# Side-chain swaps in a minibinder against a DUF4261 protein

A binder to this site on the DUF4261 domain-containing protein from Planctomycetota has to cover nonpolar side chains on a set of strands while accommodating the charges and backbone groups of the surrounding loops. The starting design, a 94-residue minibinder, meets this surface with two helices. All structures and outcomes here are computed, with binding assessed from modelled complexes rather than measured.

Target sequence: MPFSNPFRRSKSADAKPSGNAAENSEDPTRHCFVLCEHAQPGDLSEADQIVAEVFGPGYSADTSEPKVISVMHGKETVGFLAHMPAPIPEGEAEENAAGNFLWPDGKEKVAQHQSHIIVTNVGGSSESAIGSALTVSRLALVALRLYDGMGVYWGNASVCNSREVFESFCEDMSEEQLPVPAWLRFQFGPASENEIGVYTLGMRQFGLMELEVDRCSMDLGELFEFVSNLAHYLILSGPVIEDGNTVGGSEEERILVRHRPSMIEKSRKVYKIVFE

Starting binder: DDDDDDDEEERERERREREEEYIEVLKIILKIFMKKLDNSDDDDGDNDERRFRLIADFEELLIAVFRVFFGGKYDDTDDAEELIRKLLEEVEED

A model of the two together, with the target as the first chain:
Amino acid sequence: MPFSNPFRRSKSADAKPSGNAAENSEDPTRHCFVLCEHAQPGDLSEADQIVAEVFGPGYSADTSEPKVISVMHGKETVGFLAHMPAPIPEGEAEENAAGNFLWPDGKEKVAQHQSHIIVTNVGGSSESAIGSALTVSRLALVALRLYDGMGVYWGNASVCNSREVFESFCEDMSEEQLPVPAWLRFQFGPASENEIGVYTLGMRQFGLMELEVDRCSMDLGELFEFVSNLAHYLILSGPVIEDGNTVGGSEEERILVRHRPSMIEKSRKVYKIVFE
Amino acid sequence: DDDDDDDEEERERERREREEEYIEVLKIILKIFMKKLDNSDDDDGDNDERRFRLIADFEELLIAVFRVFFGGKYDDTDDAEELIRKLLEEVEED
């Protein structure tokens, strides 16, 4: 869904407590994990081809180290894919796969992983938060194909997505068309008998408050699309939604946004989206 | 039951082995990058700035990896800095 006019004035602009700069400090993503069913990495001979297909011409893979692939652009390091021949310990990936409505059997599937890839742009060029997330996403796409990964654990958002869903989100990604759902956890839950709520984790990667809905009568898919599109707008535009602003896709759809304490972390403010 | 103590000791040994594997992989990444810094321009002030940024980024990566795996054991930046200092010494001695 498009947000054609998210800053429709519904209340006085004078009612504007801006968010705290310290609470919105940037924490860009520099890594993720690709989860693999097989303990051994298999055949890595396609590394150069896969890197070139994902990143474009001029990019290559240096496979001279057995455990660590360097992704290169010319002579410049883009990042690394590091193979760990063991599962992520303590059930961490399994627990963060639980509760993702896009991967209902994710906990069971993730429990079968026997190795993982540390995917990182550490050692590469300085990038914006968006640029870094896009680069790590491309590195993850390479790792998924090269190591036949089953999914991606995005640690800064506490979310696991299946390979198929992650690849779908990243299709046609660019600096203008972001794979926002790949970078966020959307945690849905019942609010009342016929209403649901949602909160996000991961907006802080971009220096923004999280998004929350206490209660809403929309179905889960509609609410997911709405919150995802609003997150996309905020990530591209920055913290431009003030307390009391309204957002919406049409003149009849005016949805109030407040800056309020989080229902899950009371010391932090969030974008609280209020449906009538 | 004394059998529980033996099981706990075995689980701790397995944790240490996995931790050492992560350290070895992270050390390989650091070694690769430090060699590239040495080959670029030995006395350039930009290399000092790149080295500082690399160490900061590596510390952040180390904290993130170990926080996920060990429940915040490495949340303290002092512990991460100590480990990075030791890794840098090992890499530079090679």

Each variant is made from the parent sequence, the best design so far. Swaps are always in the binder, and target residues are labelled as such.

## R15E, K36W, D57A and A64L

R15 forms a salt bridge with target E90, and K36 lies against target M72 and hydrogen-bonds to target T77. D57 pairs with target R30 and touches target V122, while A64 grazes target H31.

The variant scores far below the parent sequence and cannot be placed reliably on the target. Reversing one paired charge and removing another may contribute, as may the added bulk.

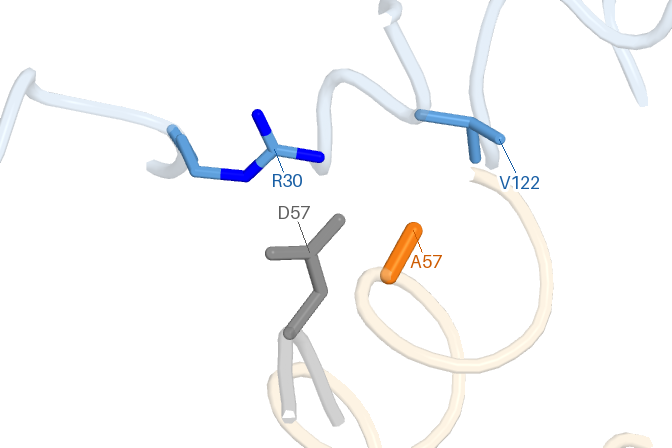
D57A beside target R30 and V122, with the old side chain gray, the new one orange and target residues blue. Each close-up shows one of several predicted models, with close polar atoms joined by dashes; the text counts only contacts that most of the models share.

## I28V, I32M, D57E and F69L

I28 and I32 rest on target E65 and V68, with I32 also reaching target F80. D57 pairs with target R30, and F69 sits against target F33, I88 and P89.

Predicted binding is much weaker, and the binding geometry becomes uncertain. Each swap preserves chemical class, which suggests that side-chain shape matters.

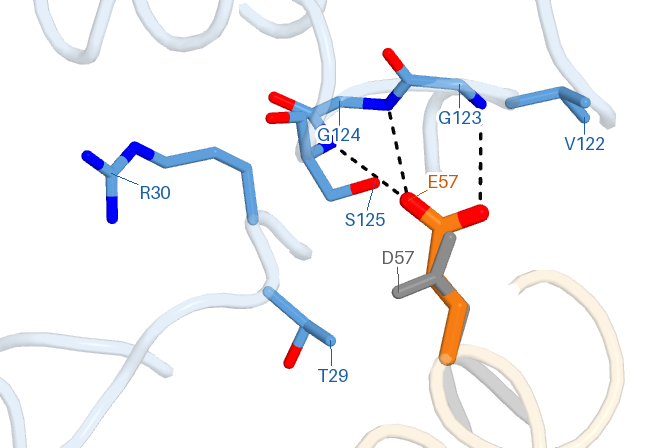
D57E with target T29, R30 and V122 through S125.

## Y22H, F33H, D57Y and F69I

Y22 contacts target M84, P89 and I118 and hydrogen-bonds to target H116. Binder F33 touches target G123, D57 pairs with target R30, and F69 also meets target P89.

Predicted affinity falls sharply, leaving no dependable model of the complex. Shrinking three aromatic residues together plausibly removes too much nonpolar surface.

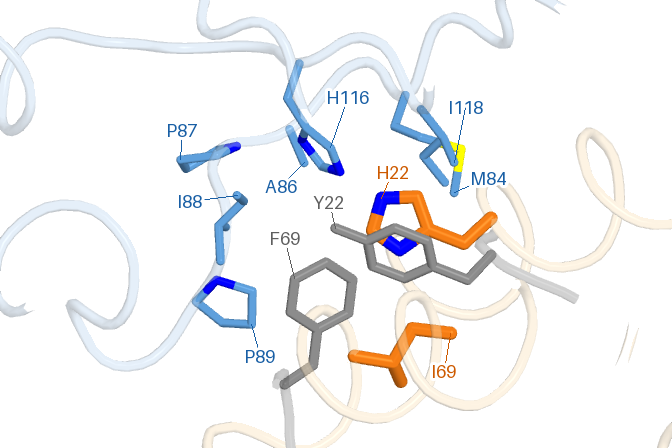
Y22H and F69I near target M84, I88, P89, H116 and I118.

## Y22D, F33H, L61M and V68I

On the first helix, Y22 covers target M84 and I118, and F33 meets target G123. On the second, L61 contacts target H31, T120 and V122, and V68 touches target E92.

This variant is a far poorer predicted binder, with no trustworthy placement. A carboxylate facing the nonpolar patch at position 22 is a likely cost, though its effect is not isolated.

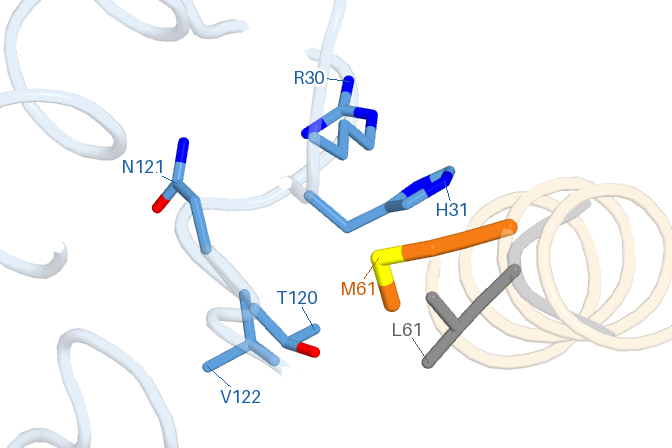
L61M among target R30, H31, T120, N121 and V122.

## V25A, I29L, E60D and F69I

V25 touches target M84, and I29 lies on target V68 and F80. E60 sits near the like charge of target D27, while F69 contacts target F33, I88 and P89.

The result scores far below the parent sequence, and its contacts cannot be assigned. The swaps may loosen packing on both helices while leaving the repulsive negative charge in place.

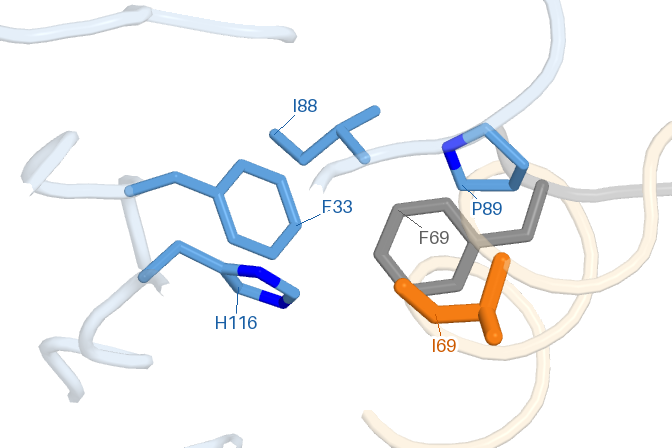
F69I with target F33, I88, P89 and H116.

## I28V, D57N, F58D and F69K

I28 contacts target E65 and V68, D57 pairs with target R30, and F58 brushes target V122. F69 occupies the patch around target F33.

Predicted binding weakens greatly, and no reliable arrangement emerges. Replacing two phenylalanines with charged residues probably makes this face costly to bury. The starting design remains the parent sequence.

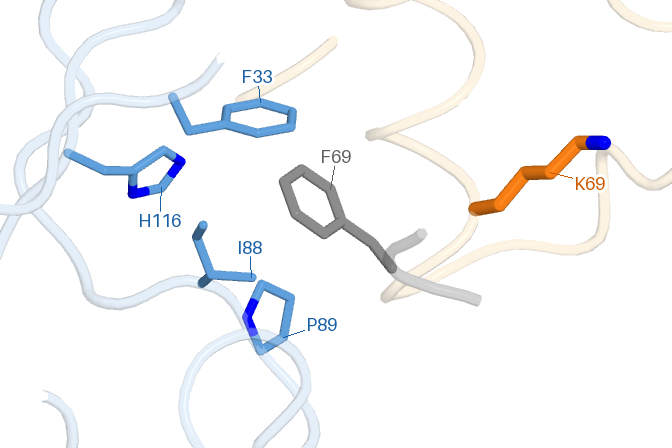
F69K, overlaid on the earlier design's pose, with target F33, I88, P89 and H116.

## K36N, L61K, V65I and G71K

K36 contacts target M72 and T77, L61 lies against target H31, T120 and V122, and V65 touches target F33. G71, in a loop, has no consistent partner.

Predicted affinity rises, and all four swaps enter the parent sequence. N36 keeps the hydrogen bond to target T77, and K61 hydrogen-bonds to target N121 and the backbone of target N121 and V122. I65 reaches target I118, while K71 forms a salt bridge with target E92.

The binder also shifts, bringing E21 to target P85, E24 to target K67 and I29 to target A82. Y22 leaves target I118, F33 leaves target G123, and D57 loses its bridge to target R30. The new polar links and fuller packing may together outweigh these losses.

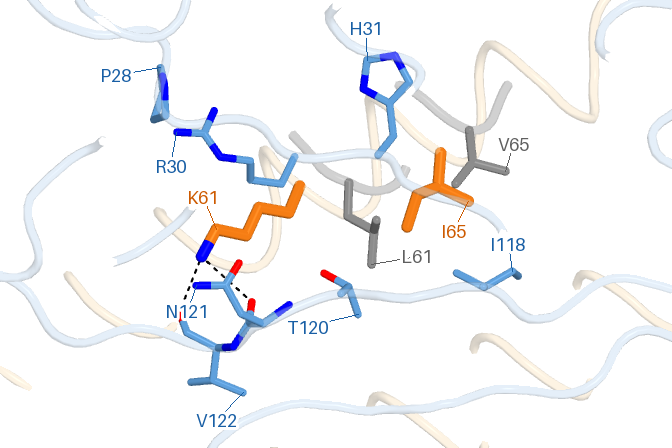
L61K and V65I with target H31, I118, T120, N121 and V122.

## Y22F, I29L, F33L and G45E

Y22 now contacts target M84 and P89 and hydrogen-bonds to target H116. I29 covers target V68, F80 and A82, F33 spans target F80 and V122, and loop residue G45 makes no lasting contact.

Predicted binding is far weaker, with the binder's position unresolved. Losing the tyrosine hydroxyl and the ring at position 33 could be responsible, but the swaps cannot be separated.

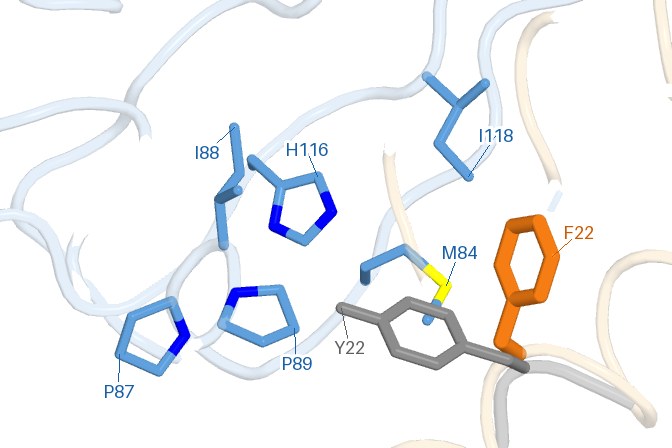
Y22F beside target M84, P89, H116 and I118.

## E21R, E24K, F33Y and R50N

E21 and E24 both pair with target K67, and E21 also touches target M84 and P85. F33 lies on target F80 and V122, while R50 only skims target E76.

The variant scores far below the parent sequence and has no credible docking geometry. Positive charges at 21 and 24 probably repel target K67, and the hydroxyl at 33 may suit its nonpolar surroundings poorly.

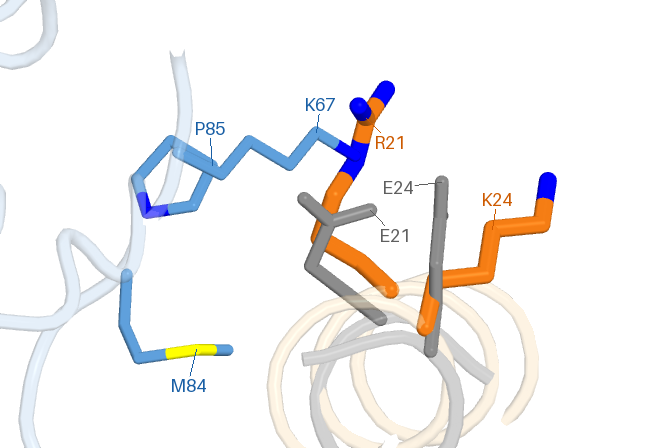
E21R and E24K, overlaid on the earlier design's pose, with target K67, M84 and P85.

## D2R, R18N, I29L and D94E

D2 and D94, at the ends of the chain, have no regular target partners. R18 touches target A86, and I29 contacts target V68, F80 and A82.

This variant is a better predicted binder and becomes the parent sequence. N18 keeps target A86, L29 keeps target V68 and F80, and R2 and E94 remain unengaged. Elsewhere, N36 gains a hydrogen bond to target S70 and D57 to the backbone of target S125, while Y22 trades target P89 and H116 for target I118.

The swapped residues' own contacts do not explain the gain, which may come from these adjustments. Its presence here suggests that I29L alone does not account for the earlier losses.

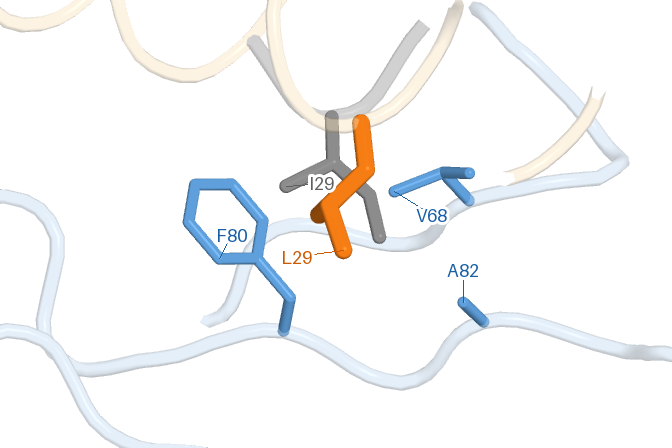
I29L against target V68, F80 and A82.

## I28A, L29F, K31R and S40L

Along the first helix, I28 contacts target E65 and V68, and L29 contacts target V68 and F80. K31 has no stable partner, and S40 grazes target K75 and E76.

Predicted affinity falls steeply, although R31 pairs with target E65 and V25 reaches target K67. A28 retains only faint contact, L40 makes none consistently, and F29 keeps the leucine's partners. R15 loses target E90, F33 loses target F80, and N36 loses target S70. A larger residue at 29 beside a smaller one at 28 may unseat the helix.

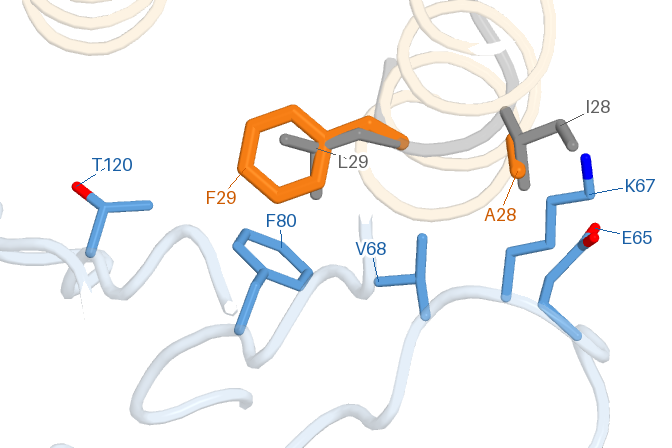
L29F and I28A with target E65, K67, V68 and F80.

## R15M, I32V, S40T and K61R

R15 pairs with target E90, and I32 rests on target E65, V68 and F80. S40 lightly touches target K75 and E76, and K61 hydrogen-bonds to target N121.

Predicted binding is essentially unchanged, so the parent sequence stays. M15 loses the salt bridge, V32 keeps the same partners, and T40 settles against target K75. R61 hydrogen-bonds to target N121 and the backbone of target G123, but approaches the positive target R30. That repulsion, with A64 leaving target T29 and I65 leaving target T120, may offset the gains.

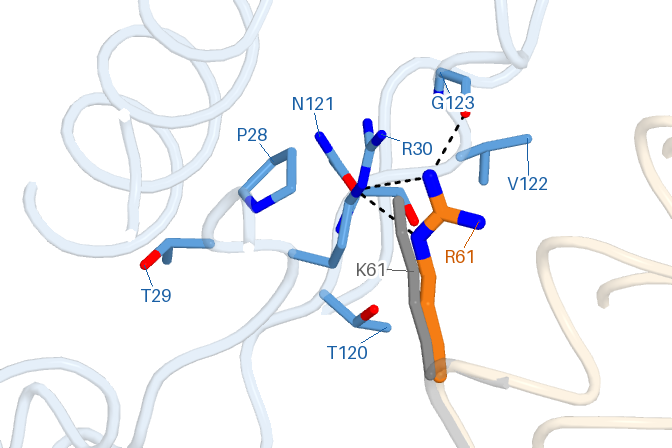
K61R near target R30, N121, V122 and G123.

## N36S, R50W, V68I and K71Y

N36 hydrogen-bonds to target S70 and T77, and binder V68 touches target F33. R50 and K71 form salt bridges with target E76 and E92, respectively.

The variant scores below the parent sequence. S36 merely touches target T77, W50 has no steady partner, I68 contacts target F33 and E92, and Y71 lies on target E90. D57 also loses target S125, and I65 loses target T120. The added packing apparently cannot replace the salt bridges and hydrogen bonds.

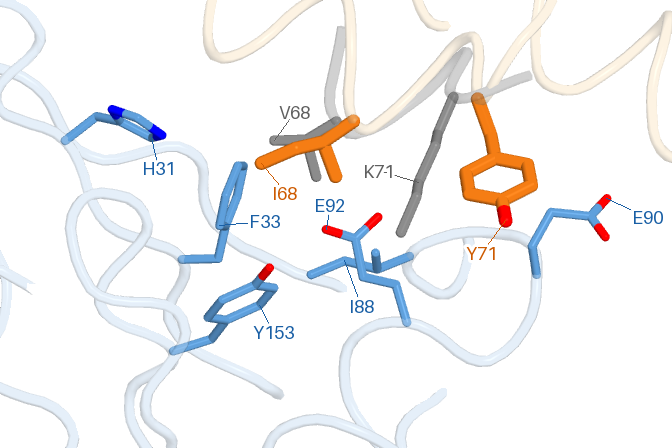
V68I and K71Y with target F33, I88, E90 and E92.

## N18A, I28A, S40A and F69V

N18 touches target A86, I28 contacts target E65 and V68, and S40 brushes target K75 and E76. F69 sits against target M84, P89 and H116.

This variant scores about level with the parent sequence and is not carried forward. A18 meets target P89, A28 loses contact, A40 stays marginal, and V69 touches target F33 and P89. Y22 regains its hydrogen bond to target H116, and R15 lies against target E90, possibly compensating for the smaller side chains. In this background, neither I28 nor a ring at 69 appears essential.

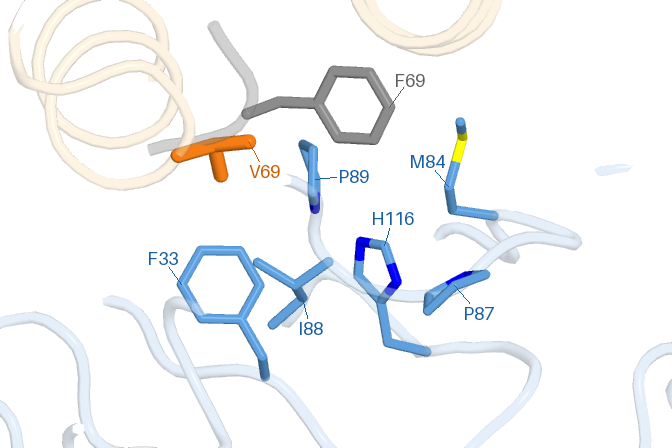
F69V among target F33, M84, P89 and H116.

## The resulting design

The best design carries D2R, R18N, I29L, K36N, L61K, V65I, G71K and D94E. Its predicted binding is far stronger than that of the starting design, and its interface is modelled with confidence.

Final binder: DRDDDDDEEERERERRENEEEYIEVLKILLKIFMKNLDNSDDDDGDNDERRFRLIADFEEKLIAIFRVFFKGKYDDTDDAEELIRKLLEEVEEE

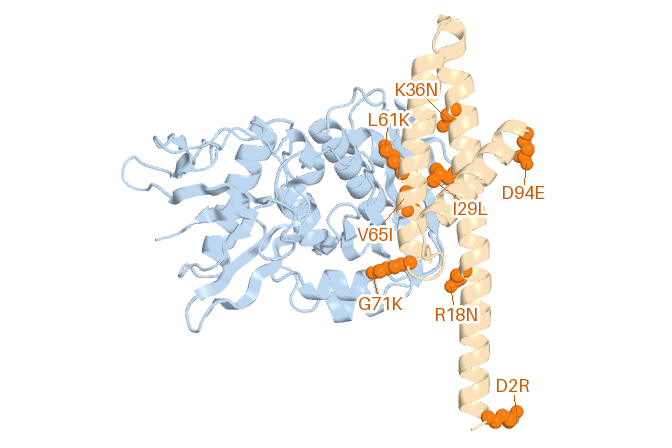
The whole final complex, with the target pale blue, the binder pale orange and side chains that differ from the start as orange spheres.

## What the target wants from a binder

The predictions favor a nonpolar center. Binder L29, I32, F33 and F58 gather around target F80, while Y22, I65, V68 and F69 cover the patch formed by target F33, M84 and I118.

At the rim, they favor complementary polar groups: asparagine at 36 for target S70 and T77, and a long hydrogen-bond donor, lysine or arginine, at 61 for target N121. Positive residues at 50 and 71 suit target E76 and E92, and an acid at 21 suits target K67.

Because the swaps come in groups, these preferences are inferences. The predictions argue against charging the nonpolar center, shrinking several aromatic residues together, pairing a ring at 29 with alanine at 28, facing target K67 with positive charges, and trading the rim's salt bridges for aromatic bulk.